Client: My target is an antitoxin from Azospirillum: MATRHEDSPEHKKAHDLAEQALDKAAGGDPRKARDLIEEAKSIDPKIGEEMAREAAEDQKKADKFVDKTDR

The starting binder is a nanobody: QVQLQESGGGLVQAGGSLRLSCAASGNIFEFFPVGWYRQAPGKEREFVAGIAMFDYTTYADSVKGRFTISRDNAKNTVYLQMNSLKPEDTAVYYCAVRIRRRSSRGDAKTYWGQGTQVTVSS

Where do they meet?

Consultant: On the target's helices. The binder's CDR1 lies against a nonpolar patch including target Leu22, Ala25, Pro30 and Ile37. CDR2 sits by target Gly48 and Ala52, and CDR3 arginines face the target acids Asp16, Glu19, Glu54 and Asp58. Numbering is sequential along each chain, with no antibody scheme. All structures and binding outcomes here are computed, not measured.

Client: Does p.Tyr56Thr with p.Ala108His impair binding?

Consultant: No, predicted binding stays about level with the parent sequence, meaning the best design so far. In CDR2, Tyr56 lies against target Gly48, Glu49 and Ala52 and hydrogen-bonds to the Glu49 backbone. The smaller threonine keeps only Ala52, though new binder contacts with target Gln59 may compensate. Either residue at CDR3 position 108 just grazes target Asp58. Neither substitution is kept.

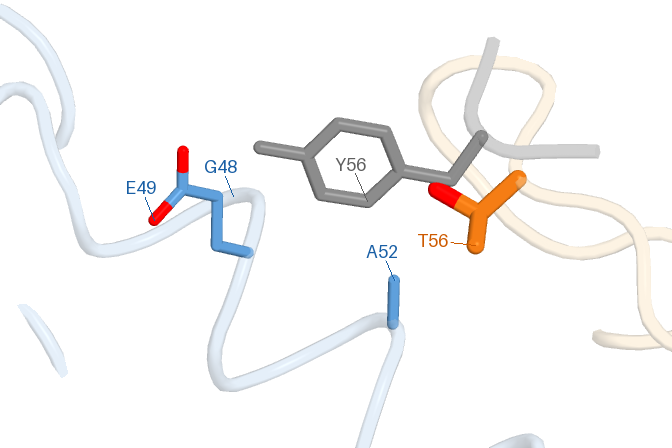
The binder's p.Tyr56Thr beside target Gly48, Glu49 and Ala52, with the old side chain gray, the new one orange and target residues blue. Each close-up shows one of several predicted models, with close polar atoms joined by dashes; the text goes by what most predictions agree on, which may be fewer bonds.

Client: What do p.Arg102Leu and p.Thr110Ile do to the strength of the complex?

Consultant: Nothing notable is predicted, so the parent sequence stands. In CDR3, Arg102 forms a salt bridge with target Asp16 and contacts Glu19 and Asp23, while uncharged leucine retains only Glu19. Ile110 loses threonine's faint touch on target Ala62. The pose shifts and binder Phe47 reaches target Gln59, perhaps offsetting the losses.

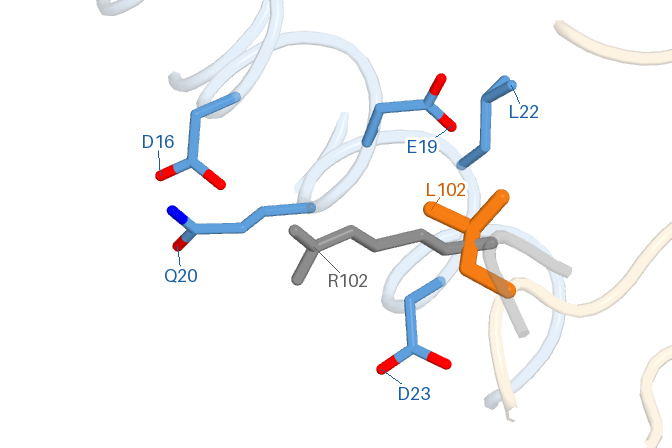
Position of p.Arg102Leu near target Asp16, Glu19 and Asp23.

Client: Would the p.Arg105Tyr variant be preferred over the parent sequence?

Consultant: No, neither is predicted to bind better. This CDR3 arginine pairs with target Glu19 and Glu54, whereas tyrosine rests against Glu54 and Asp58. Those salt bridges appear replaceable, but the substitution is not adopted.

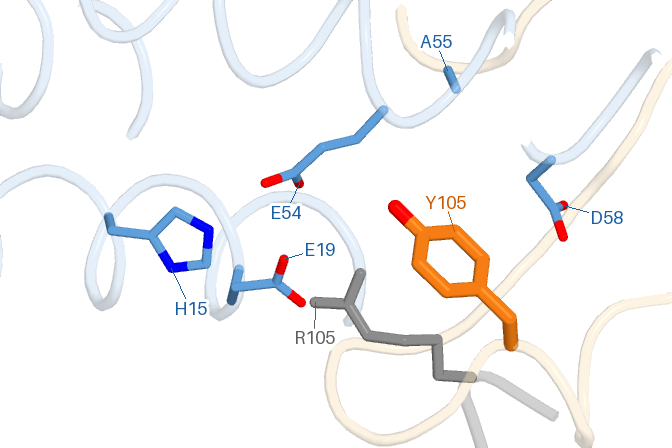
Close-up of p.Arg105Tyr with target Glu19, Glu54 and Asp58.

Client: Would a variant with p.Asn27Ser, p.Phe32Trp and p.Lys109Ser bind more weakly or more strongly?

Consultant: Probably neither; the predictions are roughly equal, and nothing carries forward. In CDR1, tryptophan covers target Leu22, Ala25 and Ala26 just as phenylalanine does, suggesting room for either ring. Ser27 loses asparagine's contact with target Pro30, and CDR3 position 109 makes no lasting contact either way.

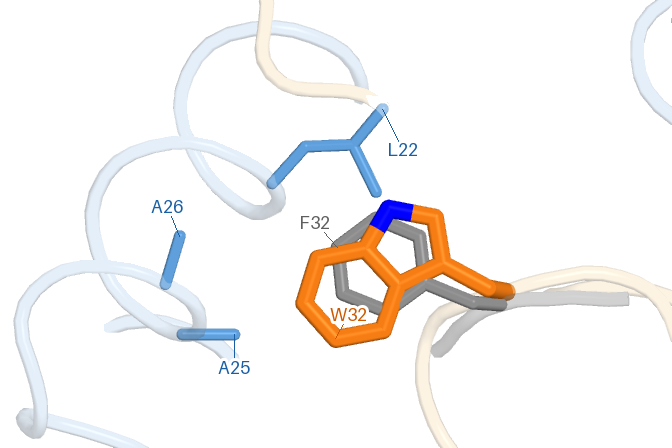
Close-up of p.Phe32Trp with target Leu22, Ala25 and Ala26.

Client: Does p.Arg101Lys with p.Arg105Tyr impair binding?

Consultant: No, modelled binding is left intact, and the parent sequence stays. In CDR3, Lys101 keeps the charge and the contact with target Ala26 but drops arginine's hydrogen bond to the target's Asp23 backbone. Tyr105 has no settled partner this time, further evidence that Arg105's salt bridges are dispensable.

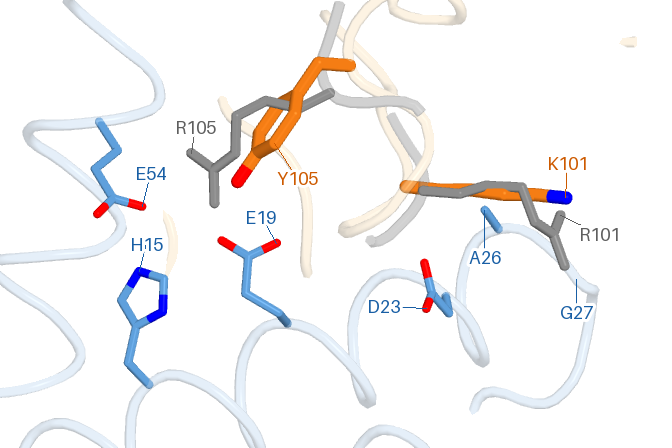
Positions of p.Arg101Lys and p.Arg105Tyr near target Glu19, Asp23, Ala26 and Glu54.

Client: What do p.Phe31Glu and p.Tyr56Pro do to the complex?

Consultant: They are predicted to weaken it and are discarded. CDR1's Phe31 nestles among target Ala25, Pro30, Ala33, Arg34 and Ile37, a largely nonpolar setting where burying a charge should be costly. Proline removes Tyr56's ring and constrains the CDR2 backbone. The variant has no reliable placement on the target, and either substitution could be responsible.

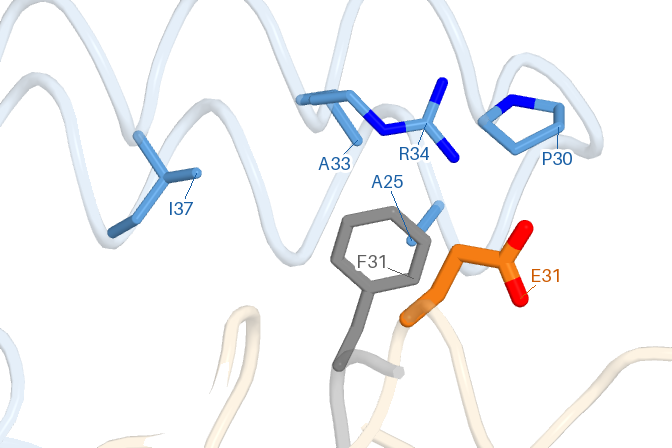
Position of p.Phe31Glu among target Ala25, Pro30, Ala33, Arg34 and Ile37.

Client: Would a variant with p.Phe31Asp and p.Arg101Ser be preferred?

Consultant: No, the parent sequence is expected to bind better and remains. Again an acid replaces Phe31's ring, and again the binding geometry is uncertain. Serine also removes the long side chain that reaches target Asp23 and Ala26. Position 31 is the common suspect, though it is not changed alone.

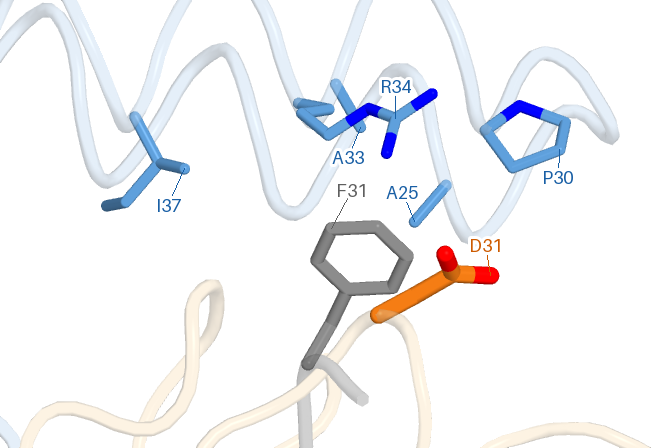
Position of p.Phe31Asp among target Ala25, Pro30, Ala33, Arg34 and Ile37.

Client: Would the p.Pro33Leu variant bind more weakly or more strongly?

Consultant: More strongly, by prediction, and it becomes the parent sequence. This CDR1 proline touches only target Ala55. Leucine extends to Gln59 as well, and binder Met53 gains target Met51. The longer nonpolar side chain probably fills space along the helix, even as binder Arg105 loses its salt bridge to target Glu19.

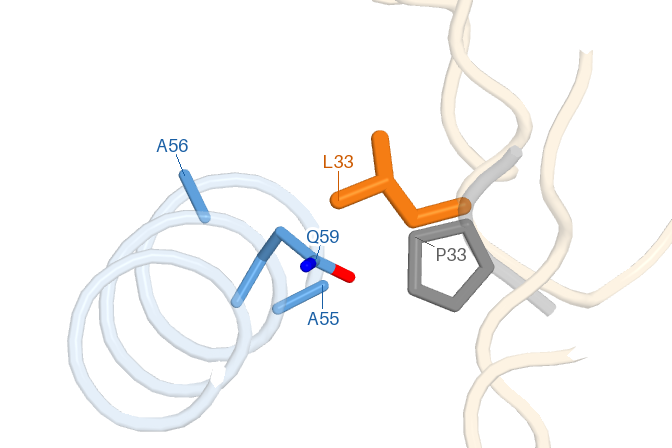
Close-up of p.Pro33Leu with target Ala55, Ala56 and Gln59.

Client: Do p.Met53Leu, p.Phe54Ala and p.Arg105Pro together impair binding?

Consultant: No, predicted binding improves greatly, and all three join the parent sequence. In CDR2, Leu53 keeps target Met51 and trades Leu22 and Ile37 for Gly48. Ala54 retains only Gly48 from phenylalanine's spread over target Ile37, Lys41, Ile47 and Gly48. Position 105 has no stable partner before or after. Meanwhile, binder Leu33 gains target Ala56, and framework Tyr37 hydrogen-bonds to target Asp63. A less bulky CDR2 may let the binder seat better, but no single substitution can take the credit.

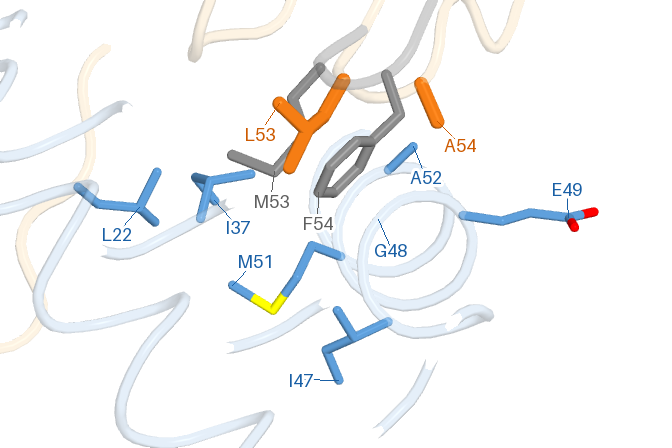
Positions of p.Met53Leu and p.Phe54Ala near target Leu22, Ile37, Gly48 and Met51.

Client: What do p.Arg100Ala, p.Arg101Ala and p.Lys109Arg do to the strength of the complex?

Consultant: They weaken it in the model, so none is kept. In CDR3, Ala100 forfeits arginine's salt bridge with target Glu19 and only brushes Leu22. Ala101 exchanges arginine's hold on target Ala26 for contact with Asp23, and Arg109 skims target Asp70. Losing positive charge beside an acidic surface is a plausible cause.

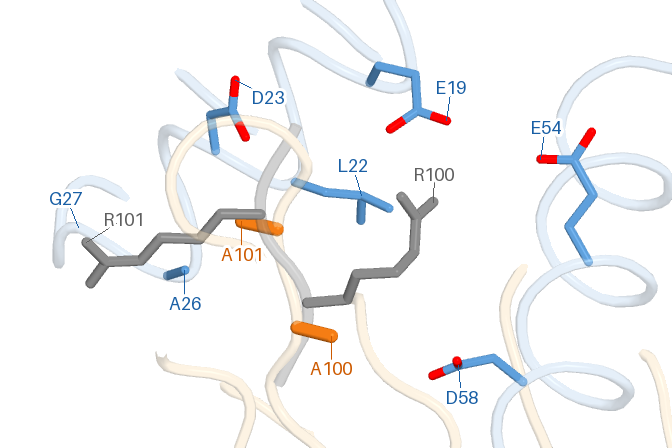
Positions of p.Arg100Ala and p.Arg101Ala near target Glu19, Leu22, Asp23 and Ala26.

Client: Would a variant with p.Arg100Ala and p.Asp107Gly be preferred?

Consultant: No, the parent sequence has the better predicted binding and stays. Position 100 again loses target Glu19, and although binder Arg102 picks up that salt bridge, it apparently cannot compensate. CDR3 position 107 makes no persistent contact as either residue, so suspicion falls on Ala100.

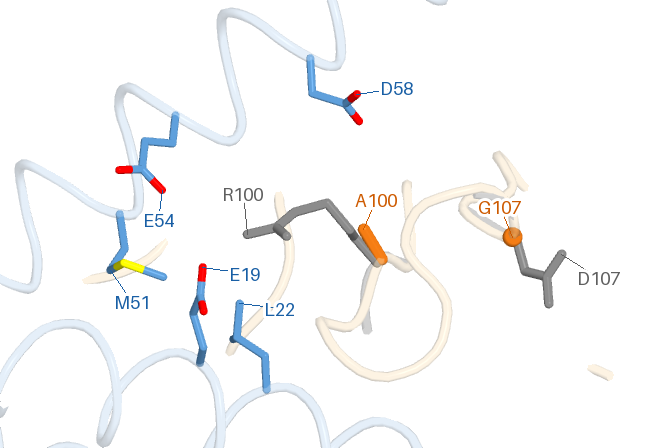
Positions of p.Arg100Ala and p.Asp107Gly, with target Glu19, Leu22, Glu54 and Asp58.

Client: Would a variant with p.Leu53Met, p.Arg100Leu and p.Arg102Tyr bind more weakly or more strongly?

Consultant: Much more weakly, the prediction says, and it is dropped. In the parent sequence, Arg100 pairs with target Glu19, and Arg102 with Asp16 and Asp23. Neutral replacements cannot form those salt bridges, and methionine undoes the leucine beside target Gly48 and Met51. No dependable pose emerges, and the three effects cannot be separated.

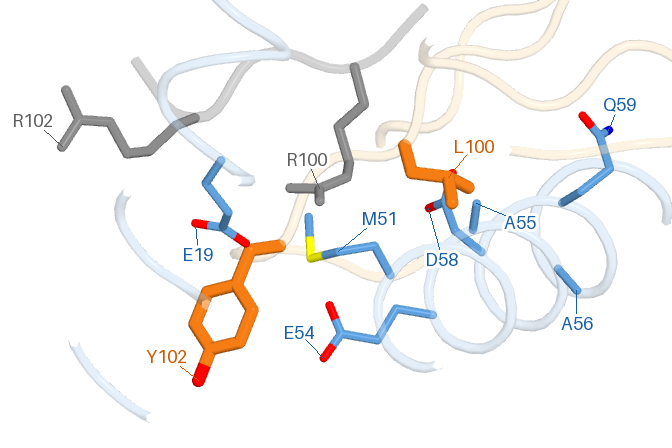
The variant with p.Arg100Leu and p.Arg102Tyr laid onto the parent sequence's pose, with target Glu19, Glu54 and Asp58.

Client: Does p.Lys109Arg alone impair binding?

Consultant: No, computed binding is essentially unchanged, and Lys109 stays. Both side chains are positive and neither engages the target consistently, so this substitution is unlikely to explain the earlier loss with Ala100 and Ala101.

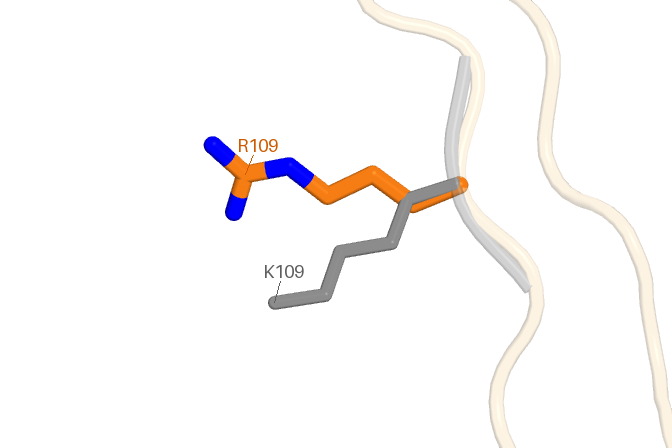
Close-up of p.Lys109Arg, with no target residue near enough to be drawn.

Client: What do p.Phe31Val and p.Leu33Val do to the complex?

Consultant: They are predicted to weaken it sharply and are not retained. The variant cannot be placed with confidence. Valine is nonpolar but short, so it probably falls short of Phe31's reach from target Ala25 to Ile37, of Leu33's across target Ala55, Ala56 and Gln59, or both.

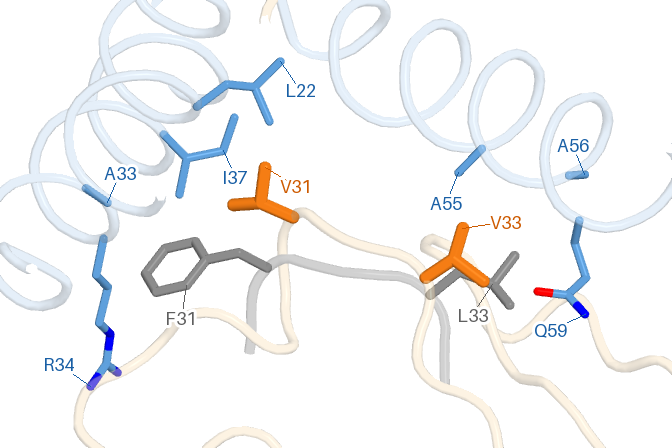
Positions of p.Phe31Val and p.Leu33Val near target Ala33, Ile37, Ala55 and Gln59.

Client: Would p.Arg100Ala alone be preferred over the parent sequence?

Consultant: No, the parent sequence is modelled to bind better, so Arg100 stays. Alanine again swaps the salt bridge with target Glu19 for a glancing touch on Leu22. With this substitution isolated, the lost arginine looks sufficient to explain the declines in both earlier Ala100 variants.

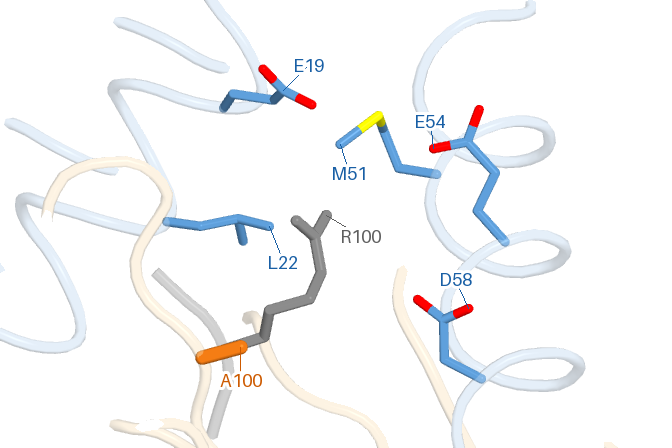
Close-up of p.Arg100Ala with target Glu19, Leu22 and Glu54.

Client: Would a variant with p.Arg101Ala and p.Ser104Leu bind more weakly or more strongly?

Consultant: More strongly is the prediction, making this the new parent sequence. Ala101 gives up arginine's contact and hydrogen bond with target Ala26 and settles against Leu22 and Asp23. CDR3 position 104 holds no contact as either residue. Binder Arg100 now pairs with target Glu54 and lies against Asp58, while binder Ser103 hydrogen-bonds to target Asp23. The loop seems to fit better, though either substitution could drive that.

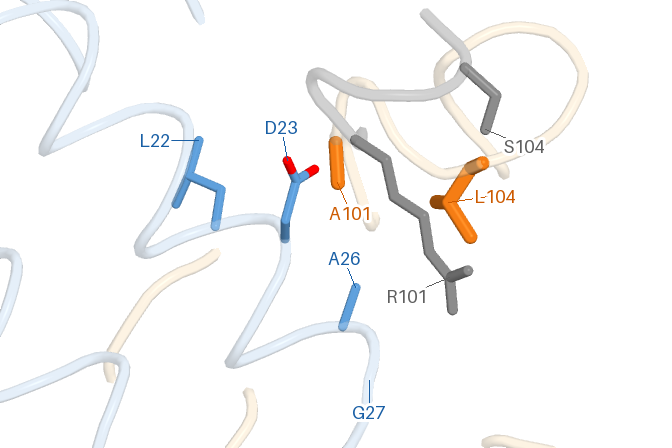
Positions of p.Arg101Ala and p.Ser104Leu, with target Leu22, Asp23 and Ala26.

Client: Does p.Leu53Phe impair binding?

Consultant: Yes, predicted binding is severely impaired, so Leu53 stays. Leucine here touches target Gly48, and phenylalanine adds Met51. However, binder Ala54 loses target Gly48, and binder Tyr56 exchanges target Arg53 for Glu49. The rigid ring may push CDR2 out of its preferred position.

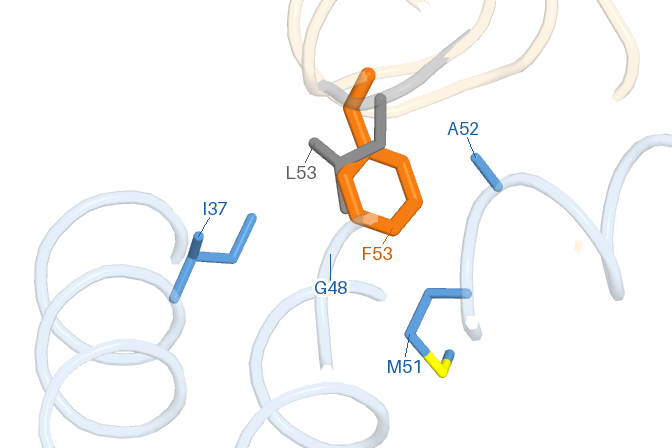
Close-up of p.Leu53Phe with target Ile37, Gly48, Met51 and Ala52.

Client: What does p.Asn27Asp do to the strength of the complex?

Consultant: It weakens the modelled complex considerably and is set aside. Asn27 rests on target Pro30, which aspartate hardly reaches. That cannot readily explain so large a drop, since Ser27 loses the contact in an earlier variant without apparent cost. The added negative charge may be the problem.

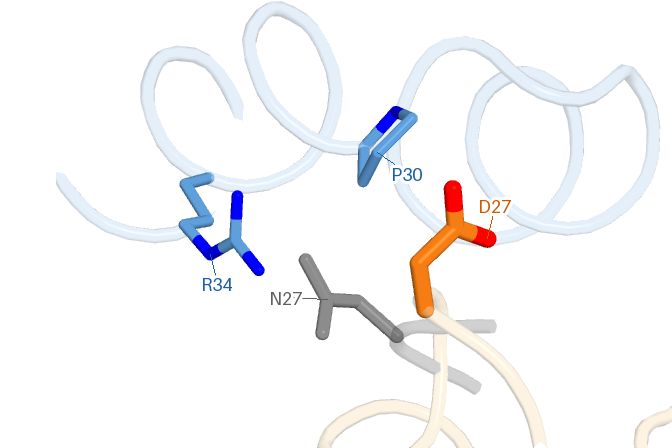
Close-up of p.Asn27Asp with target Pro30 and Arg34.

Client: Would the p.Arg98His variant be preferred over the parent sequence?

Consultant: No, they are predicted to bind about equally, and Arg98 remains. This CDR3 arginine forms a salt bridge with target Asp58 and lies along Gln59 and Ala62. The shorter histidine keeps only Gln59 but hydrogen-bonds to it, as binder Arg100 now does too, which may balance the loss.

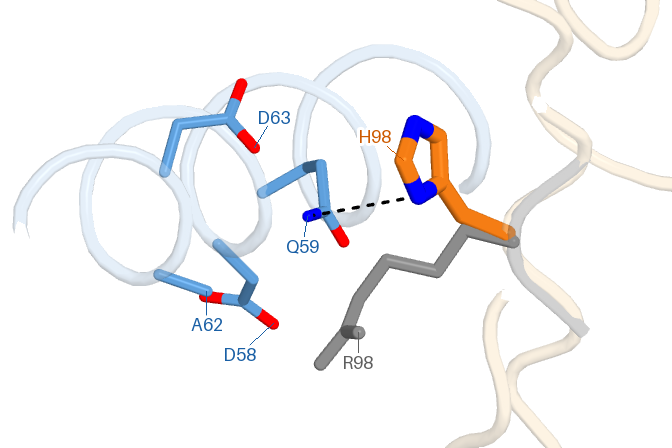
Close-up of p.Arg98His with target Asp58, Gln59 and Ala62.

Client: Which design is best overall?

Consultant: The one carrying p.Pro33Leu, p.Met53Leu, p.Phe54Ala, p.Arg101Ala, p.Ser104Leu and p.Arg105Pro. It is predicted to bind far better than the start, with a confidently modelled interface.

Its sequence is: QVQLQESGGGLVQAGGSLRLSCAASGNIFEFFLVGWYRQAPGKEREFVAGIALADYTTYADSVKGRFTISRDNAKNTVYLQMNSLKPEDTAVYYCAVRIRARSLPGDAKTYWGQGTQVTVSS

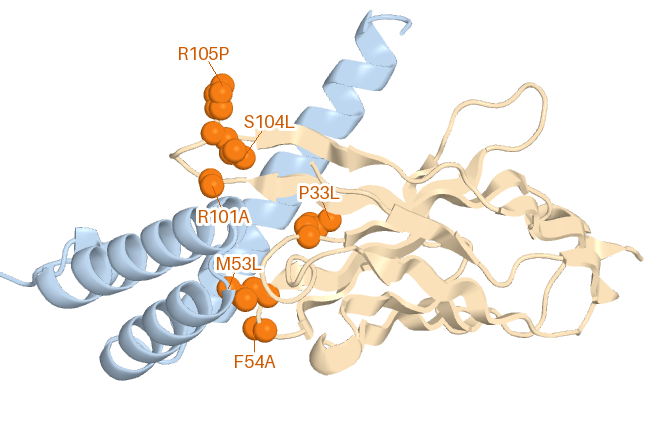
The whole final complex, with the target pale blue, the binder pale orange and side chains that differ from the start as orange spheres.

Client: So what does this target want from a binder?

Consultant: The predictions favor substantial nonpolar side chains in CDR1: Phe31 in the patch around target Pro30 and Ile37, an aromatic at 32 over target Leu22, and Leu33 along target Ala55 to Gln59. Beside target Gly48, they favor a compact CDR2, with Leu53 and Ala54 as a pair.

Positive charge helps selectively. Arg100, facing target Glu19 or Glu54, has the clearest support. Arg98 and Arg102 also pair with target acids but can be replaced in some settings, and the best design has no arginine at 101 or 105.

The predictions argue against alanine at 100, phenylalanine at 53 and aspartate at 27. They also disfavor acidic or small residues at 31, although that evidence comes only from combined substitutions.